# Side-chain changes in a nanobody against a DUF1905 protein

The target is a DUF1905 domain-containing protein from Parasphingorhabdus.

Target sequence: MSNHAYMITNELWTWTSENRRGNYHFLSVPDDIEKEIRTHAAVRRLELGLPTKRGWGAVKVEATIGKTVWQTSMFPGIDENAYVLPVKASVRKAEGIVVGNKVSCKLELL

Starting nanobody, numbered sequentially along the chain: DVQLQASGGGSVQAGGSLRLSCVASQNGVFDHNVGWYRQVPGSQRERVALIFLDAIDYAGSVEGRFTISRDNAKNSIYLQMNNLKPEDSAVYYCRAKYGGTYWGQGTQVTVSS

Predicted structure:
Amino acid sequence: MSNHAYMITNELWTWTSENRRGNYHFLSVPDDIEKEIRTHAAVRRLELGLPTKRGWGAVKVEATIGKTVWQTSMFPGIDENAYVLPVKASVRKAEGIVVGNKVSCKLELL
Amino acid sequence: DVQLQASGGGSVQAGGSLRLSCVASQNGVFDHNVGWYRQVPGSQRERVALIFLDAIDYAGSVEGRFTISRDNAKNSIYLQMNNLKPEDSAVYYCRAKYGGTYWGQGTQVTVSS
Repeated sequence: MSNHAYMITNELWTWTSENRRGNYHFLSVPDDIEKEIRTHAAVRRLELGLPTKRGWGAVKVEATIGKTVWQTSMFPGIDENAYVLPVKASVRKAEGIVVGNKVSCKLELL
Repeated sequence: DVQLQASGGGSVQAGGSLRLSCVASQNGVFDHNVGWYRQVPGSQRERVALIFLDAIDYAGSVEGRFTISRDNAKNSIYLQMNNLKPEDSAVYYCRAKYGGTYWGQGTQVTVSS
């Protein structure tokens, strides 16, 4: 595939808001992979004649864990944390993964 | 270049209210990861309120008294601060992560007992 695919393998972790009961599950995106994906997205935007700085917060990706493929975005993490990839409940249930598992995920720029 | 402009600080008696505002120079800056932080001299800057994706989170010391909100039409976020206490006195900073990390210049809040 000439469309570049990125592989990450990290521990699934959870964030719960202190006093609100919101709960998210994330894979951290290593800094080098995050920079490569954002650079690829910026180059593609330049090639299309689009502003390179607009839309810089979130990057739309197709993610694959095991047999499950879904579309999502990677987002800037809280405080000084790396970019994060949310892993929704349907994916976690389908692949039988829980907090603390090391999870391999393929990312492709959309 | 992204610029954040904070305002709304001032002096108030304990039990009073203030509303802080932060305006971004560009659209989309406040979409995903925005917050209010505060700092007293000699201490580390601490997070007070956060909008992260669809979740809102508050420091325990302000829970129930402070409300963060966002107005996309005005490229602005706000912090409504009710029932203010002397320990809330600080310089308040807005922050957004949008490709990079951007901070407002700060606005002083002073609460007298």

All structures and binding effects are computed rather than measured, and may be mistaken.

## Leu53Phe

Binder Leu53, in CDR2, rests against target Tyr24, Phe26 and Phe75. Changing it to phenylalanine is predicted to be deleterious. The variant has no reliable binding pose, perhaps because this aromatic cluster accommodates a branched side chain more easily than another ring.

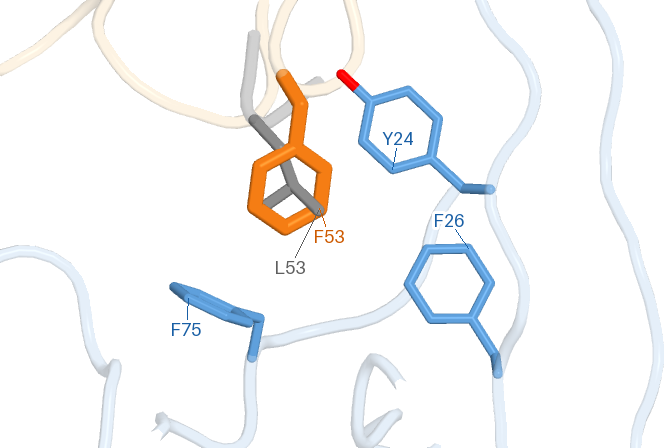
Leu53Phe, with the old side chain gray, the new one orange, and target Tyr24, Phe26 and Phe75 blue. Each close-up shows one of several predicted models, with close polar atoms joined by dashes; only those that persist from model to model count as bonds in the text.

## Leu50Gly

Glycine replaces binder Leu50, a CDR2 residue that touches target Ile78. The result is a predicted loss, with an uncertain pose. Removing the side chain probably leaves the isoleucine without part of its hydrophobic cover.

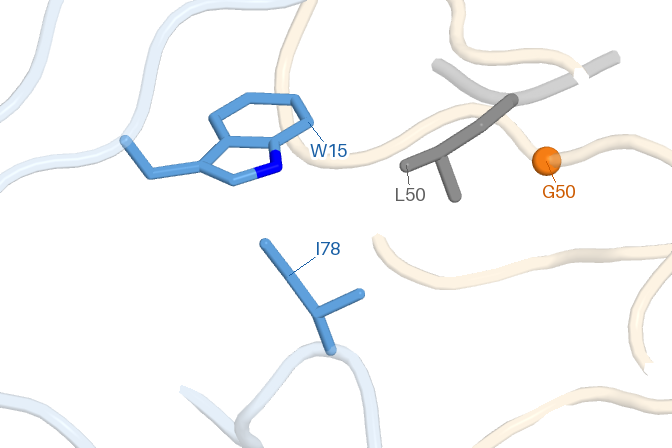
Leu50Gly beside target Trp15 and Ile78.

## Asn33Thr

Binder Asn33, in CDR1, hydrogen-bonds to the target backbone at Pro76 and Gly77. Threonine here is predicted to be beneficial, and this variant replaces the starting design as the incumbent.

Thr33 keeps only the Pro76 bond, while binder Arg95 loses its salt bridge to target Glu80 and binder Lys97 its bond to target Gly77. The contacts do not explain the gain, although a β-branched residue may steady the loop.

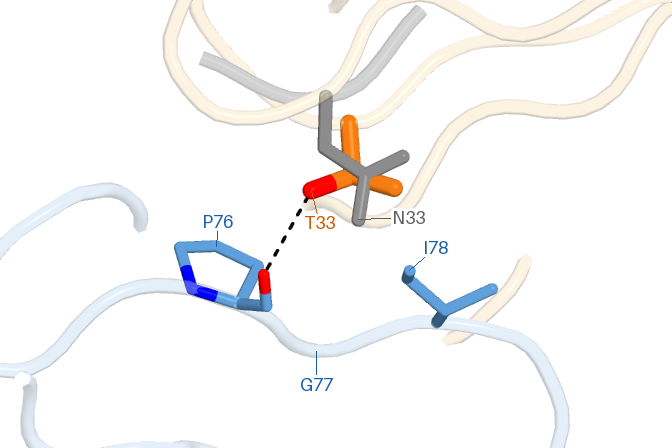
Asn33Thr beside target Pro76, Gly77 and Ile78.

## Gly28Tyr and Ala55Asn

Binder Gly28, with no persistent target contact, becomes tyrosine, and Ala55, which touches target Trp15, becomes asparagine. The pair gives a predicted gain and is carried forward.

Tyr28 lies against target Arg54 and hydrogen-bonds to it. Asn55 touches target Trp15 and Ser17 and hydrogen-bonds to Tyr24, and the salt bridge from binder Arg95 to target Glu80 returns. Both larger side chains reach new partners, so either could be responsible.

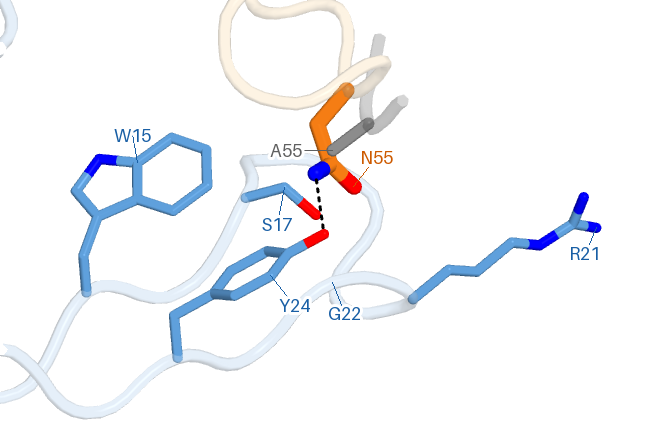
Ala55Asn among target Trp15, Ser17 and Tyr24.

## Phe52Leu and Arg95His

Leucine replaces binder Phe52, which contacts target Trp15, Phe26, Gly77 and Ile78. Histidine replaces binder Arg95, which pairs with target Asp79 and Glu80 and bonds to the Asp79 backbone. Together they are predicted to be strongly deleterious, and no dependable pose emerges. Leucine may underfill the hydrophobic site, and the shorter, mostly uncharged histidine may forfeit the salt bridges.

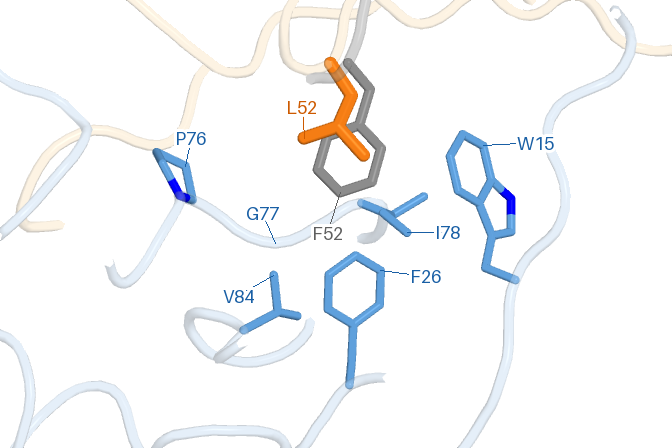
Phe52Leu among target Trp15, Phe26, Gly77 and Ile78.

## His32Met

Binder His32, in CDR1, sits against target Gly57, Ala58, Phe75 and Pro76. Substituting methionine brings a predicted loss. Met32 keeps all these partners except Phe75, and binder Arg95 again parts from target Glu80. New bonds from binder Tyr98 to the target backbone do not compensate. A flat ring may suit this surface better than a flexible chain.

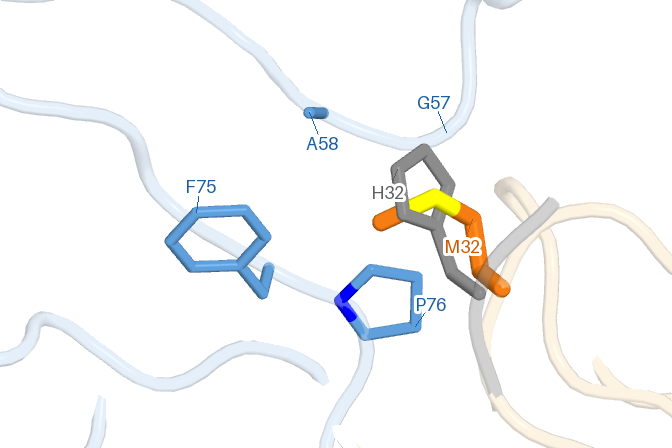
His32Met beside target Gly57, Ala58, Phe75 and Pro76.

## His32Tyr and Tyr98Gly

The same histidine becomes tyrosine, while binder Tyr98, in CDR3, becomes glycine. In the incumbent, Tyr98 touches target Lys53 and Trp56 and bonds to the Lys53 backbone. This variant is predicted to be beneficial, and both changes are kept.

Tyr32 covers target Trp56, Gly57, Ala58 and Pro76. The Gly98 backbone hydrogen-bonds to target Tyr83 and the backbone of target Gly57, and binder Tyr28 shifts its packing from target Arg54 to Lys53 and Trp56. Losing the bulk at 98 may let CDR3 approach more closely, but neither change can be credited alone.

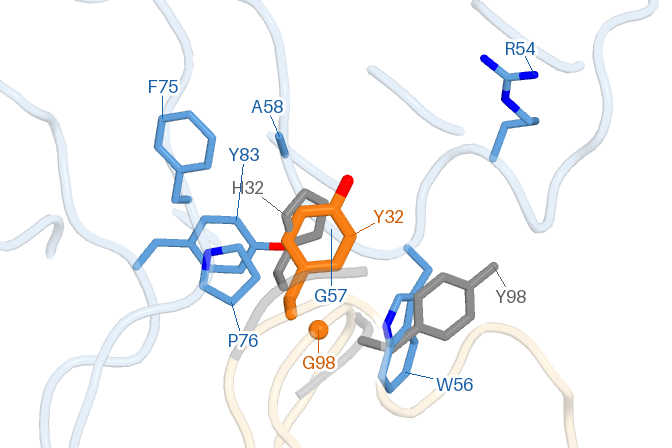
His32Tyr and Tyr98Gly near target Trp56, Gly57, Pro76 and Tyr83.

## Leu53Arg and Asp54Asn

Arginine replaces binder Leu53 against target Tyr24, Phe26 and Phe75, and asparagine replaces binder Asp54, which has no lasting contact. A large predicted loss follows, and the nanobody cannot be placed reliably. Putting a charge in the aromatic cluster seems the likelier cause, though Asn54 may contribute.

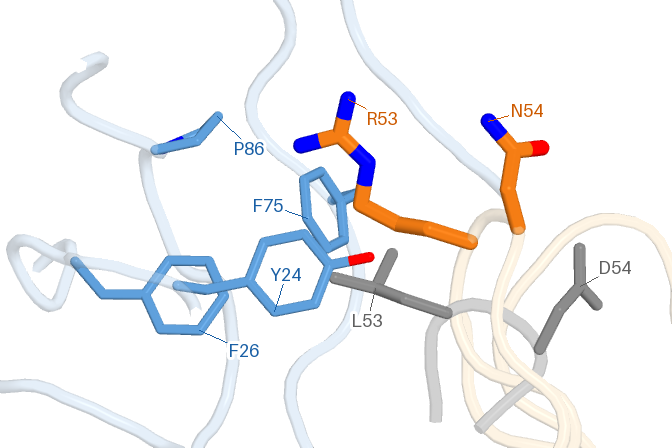
Leu53Arg and Asp54Asn near target Tyr24, Phe26 and Phe75.

## Tyr32Leu

Binder Tyr32 spans target Trp56, Gly57, Ala58 and Pro76. Leucine in its place is predicted to be strongly deleterious. Leu32 reaches only Gly57, and binder Tyr28, Thr33 and Asn55 lose hydrogen bonds to the target. Together with the methionine variant, this suggests that the position needs a broad ring as well as hydrophobicity.

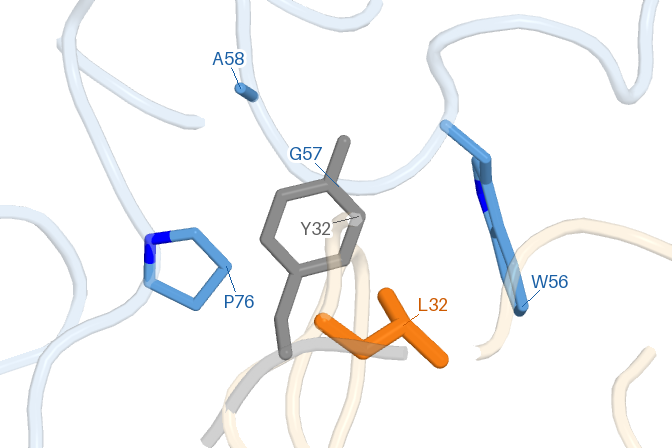
Tyr32Leu beside target Trp56, Gly57, Ala58 and Pro76.

## Asp57Lys

Binder Asp57, in CDR2, touches target Trp15 and lies near the similarly charged target Glu18. Reversing its charge with lysine is predicted to be neutral, so aspartate stays. Lys57 contacts both residues but forms no salt bridge. Solvent may screen these charges enough that relieving the repulsion matters little.

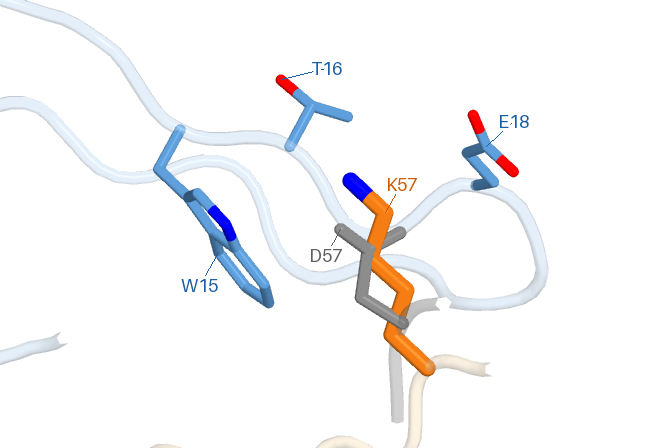
Asp57Lys beside target Trp15, Thr16 and Glu18.

## Asp54Leu and Tyr102Ser

Binder Asp54, still without a stable partner, becomes leucine, and Tyr102, which leans on target Trp56 from CDR3, becomes serine. The predicted loss is large.

Leu54 only grazes target Tyr24, and Ser102 has no lasting contact. Binder Tyr28 and Val29 also release target Trp56, suggesting that Tyr102 helps organize the packing around this tryptophan. An effect of Leu54 cannot be excluded.

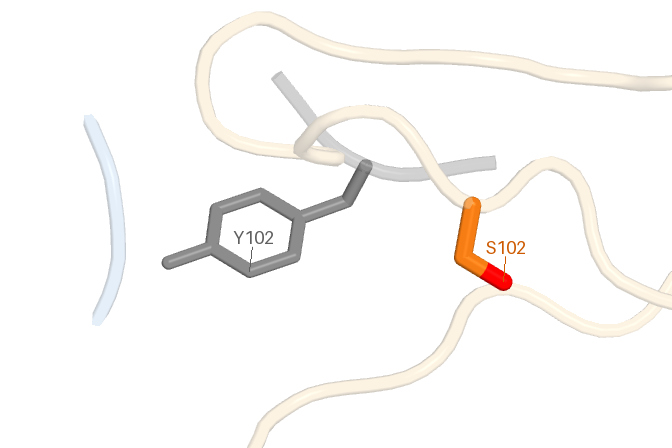
Tyr102Ser, with the old binder overlaid on the new pose and no target residue near enough to draw.

## Leu50Ile and Phe52Asn

Isoleucine replaces binder Leu50 beside target Ile78. Asparagine replaces binder Phe52, which now contacts target Trp15, Phe26, Gly77, Ile78 and Val84. The combination is predicted to be strongly deleterious and leaves the pose unresolved. Exchanging a ring for a small polar amide probably costs more than the conservative change at 50, although the two are not separated.

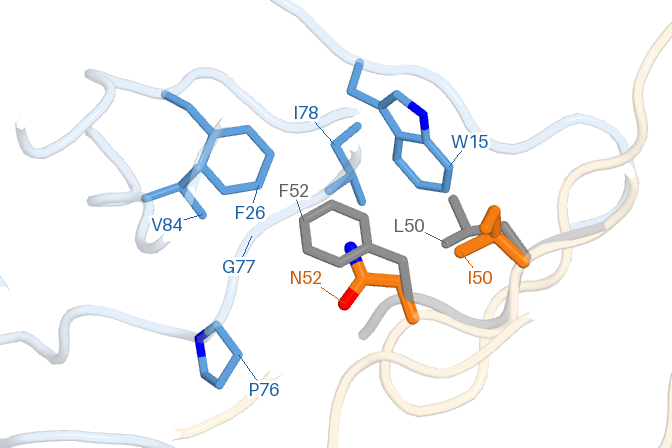
Leu50Ile and Phe52Asn overlaid on the earlier pose, with target Trp15, Phe26, Ile78 and Val84.

## Gln26Gly and Phe52Lys

Binder Gln26, currently without a persistent contact, becomes glycine, and Phe52, in the same hydrophobic site, becomes lysine. This gives a large predicted loss and no trustworthy pose. A charged amine is probably ill suited to the site, and glycine could also loosen CDR1.

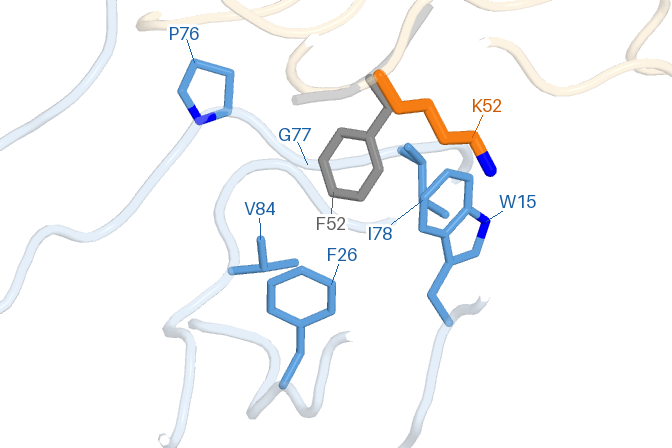
Phe52Lys overlaid on the earlier pose, with target Trp15, Phe26, Ile78 and Val84.

## Lys97Met

Binder Lys97, in CDR3, runs along target Gly77 and Ile78 and hydrogen-bonds to the Asp79 backbone. Methionine yields a predicted gain and joins the incumbent.

Met97 gives up that bond but keeps the packing and adds target Ala82, while binder Asp57 gains a bond to the backbone of target Glu18. An uncharged chain of similar length probably fits this surface without the cost of partly desolvating an amine.

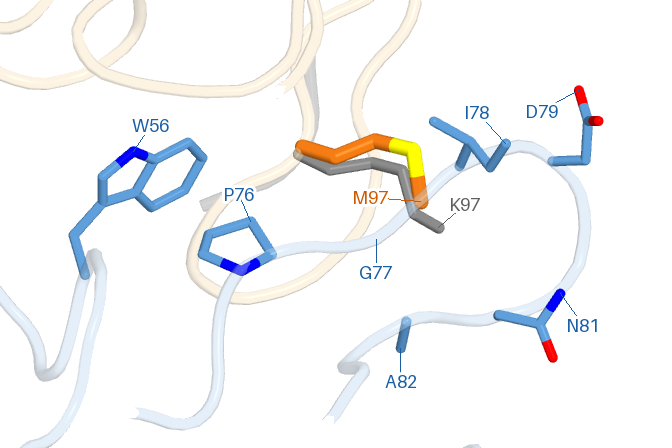
Lys97Met beside target Gly77, Ile78, Asp79 and Ala82.

## Phe52Asn and Leu53Phe

Binder Phe52, against target Trp15, Phe26, Gly77 and Ile78, becomes asparagine. Binder Leu53, against target Tyr24, Phe26 and Phe75, becomes phenylalanine. These changes are predicted to be strongly deleterious, with no well-defined complex. A ring at 53 apparently cannot replace the one removed from 52, consistent with the loss from Leu53Phe alone.

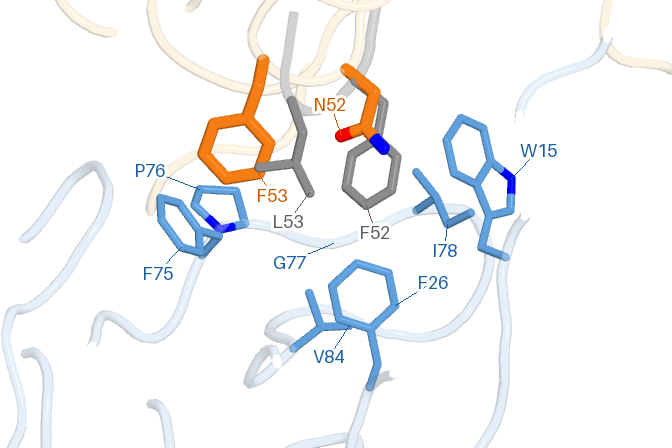
Phe52Asn and Leu53Phe overlaid on the earlier pose, with target Trp15, Phe26, Phe75 and Ile78.

## Tyr32Arg and Tyr102Phe

Binder Tyr32 and Tyr102 both touch target Trp56, and Tyr32 also covers target Gly57, Ala58 and Pro76. Changing them to arginine and phenylalanine, respectively, produces a large predicted loss and an uncertain pose. Because phenylalanine preserves the ring at 102, the flexible, charged Arg32 is the more plausible cause, though it is not tested alone.

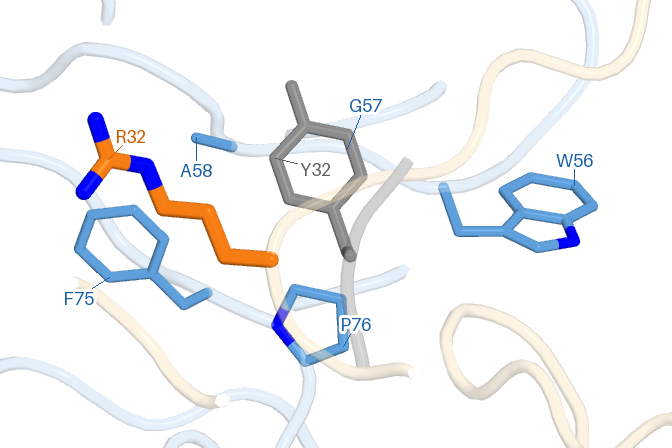
Tyr32Arg beside target Trp56, Gly57, Ala58 and Pro76.

## Arg95Pro

Binder Arg95, in CDR3, now lies against target Asp79 and bonds to its backbone. Proline here is predicted to be strongly deleterious, and no reliable pose is found. It lacks arginine's reach and hydrogen-bond donors, and may also distort the base of the loop.

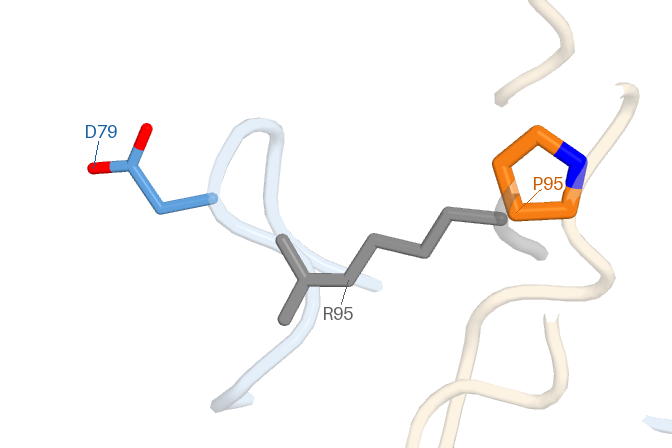
Arg95Pro beside target Asp79.

## The final design and what the predictions favor

The best design carries Gly28Tyr, His32Tyr, Asn33Thr, Ala55Asn, Lys97Met and Tyr98Gly. It shows a large predicted gain over the start, with a confidently modelled interface.

Final sequence: DVQLQASGGGSVQAGGSLRLSCVASQNYVFDYTVGWYRQVPGSQRERVALIFLDNIDYAGSVEGRFTISRDNAKNSIYLQMNNLKPEDSAVYYCRAMGGGTYWGQGTQVTVSS

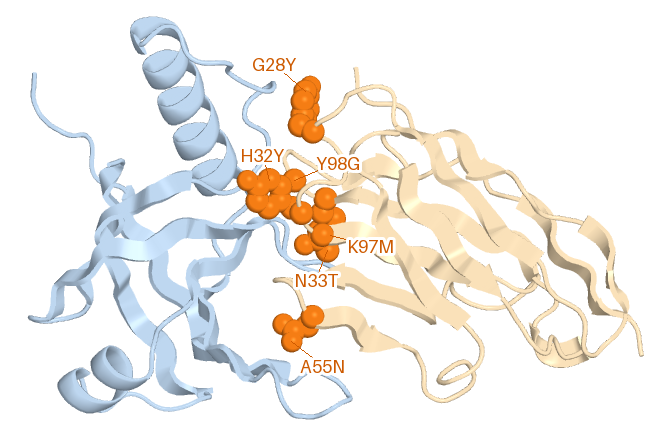
The final complex, with the target pale blue, the binder pale orange and the changed side chains as orange spheres.

In CDR2, the predictions favor hydrophobic residues of particular shapes: Leu50 and Phe52 around target Ile78, with Phe52 also meeting Trp15 and Phe26, and Leu53 against target Tyr24, Phe26 and Phe75. They also favor a ring at binder position 32, which joins Tyr28, Val29 and Tyr102 around target Trp56.

Along the target's Pro76 to Ala82 stretch, the preferred binder residues are a small hydrogen-bonding Thr33, a long polar Arg95 and a nonpolar Met97. Binder Asn55 and Gly98 add hydrogen bonds, although their support, like that for Tyr28 and Tyr102, comes only from paired changes.

The predictions disfavor stripping the side chain from binder position 50, enlarging 53, or placing aliphatic residues at 32 or proline at 95. Paired changes also argue against small or polar residues at 52 and charges at 32, 52 or 53. Reversing the charge at 57 offers no predicted advantage.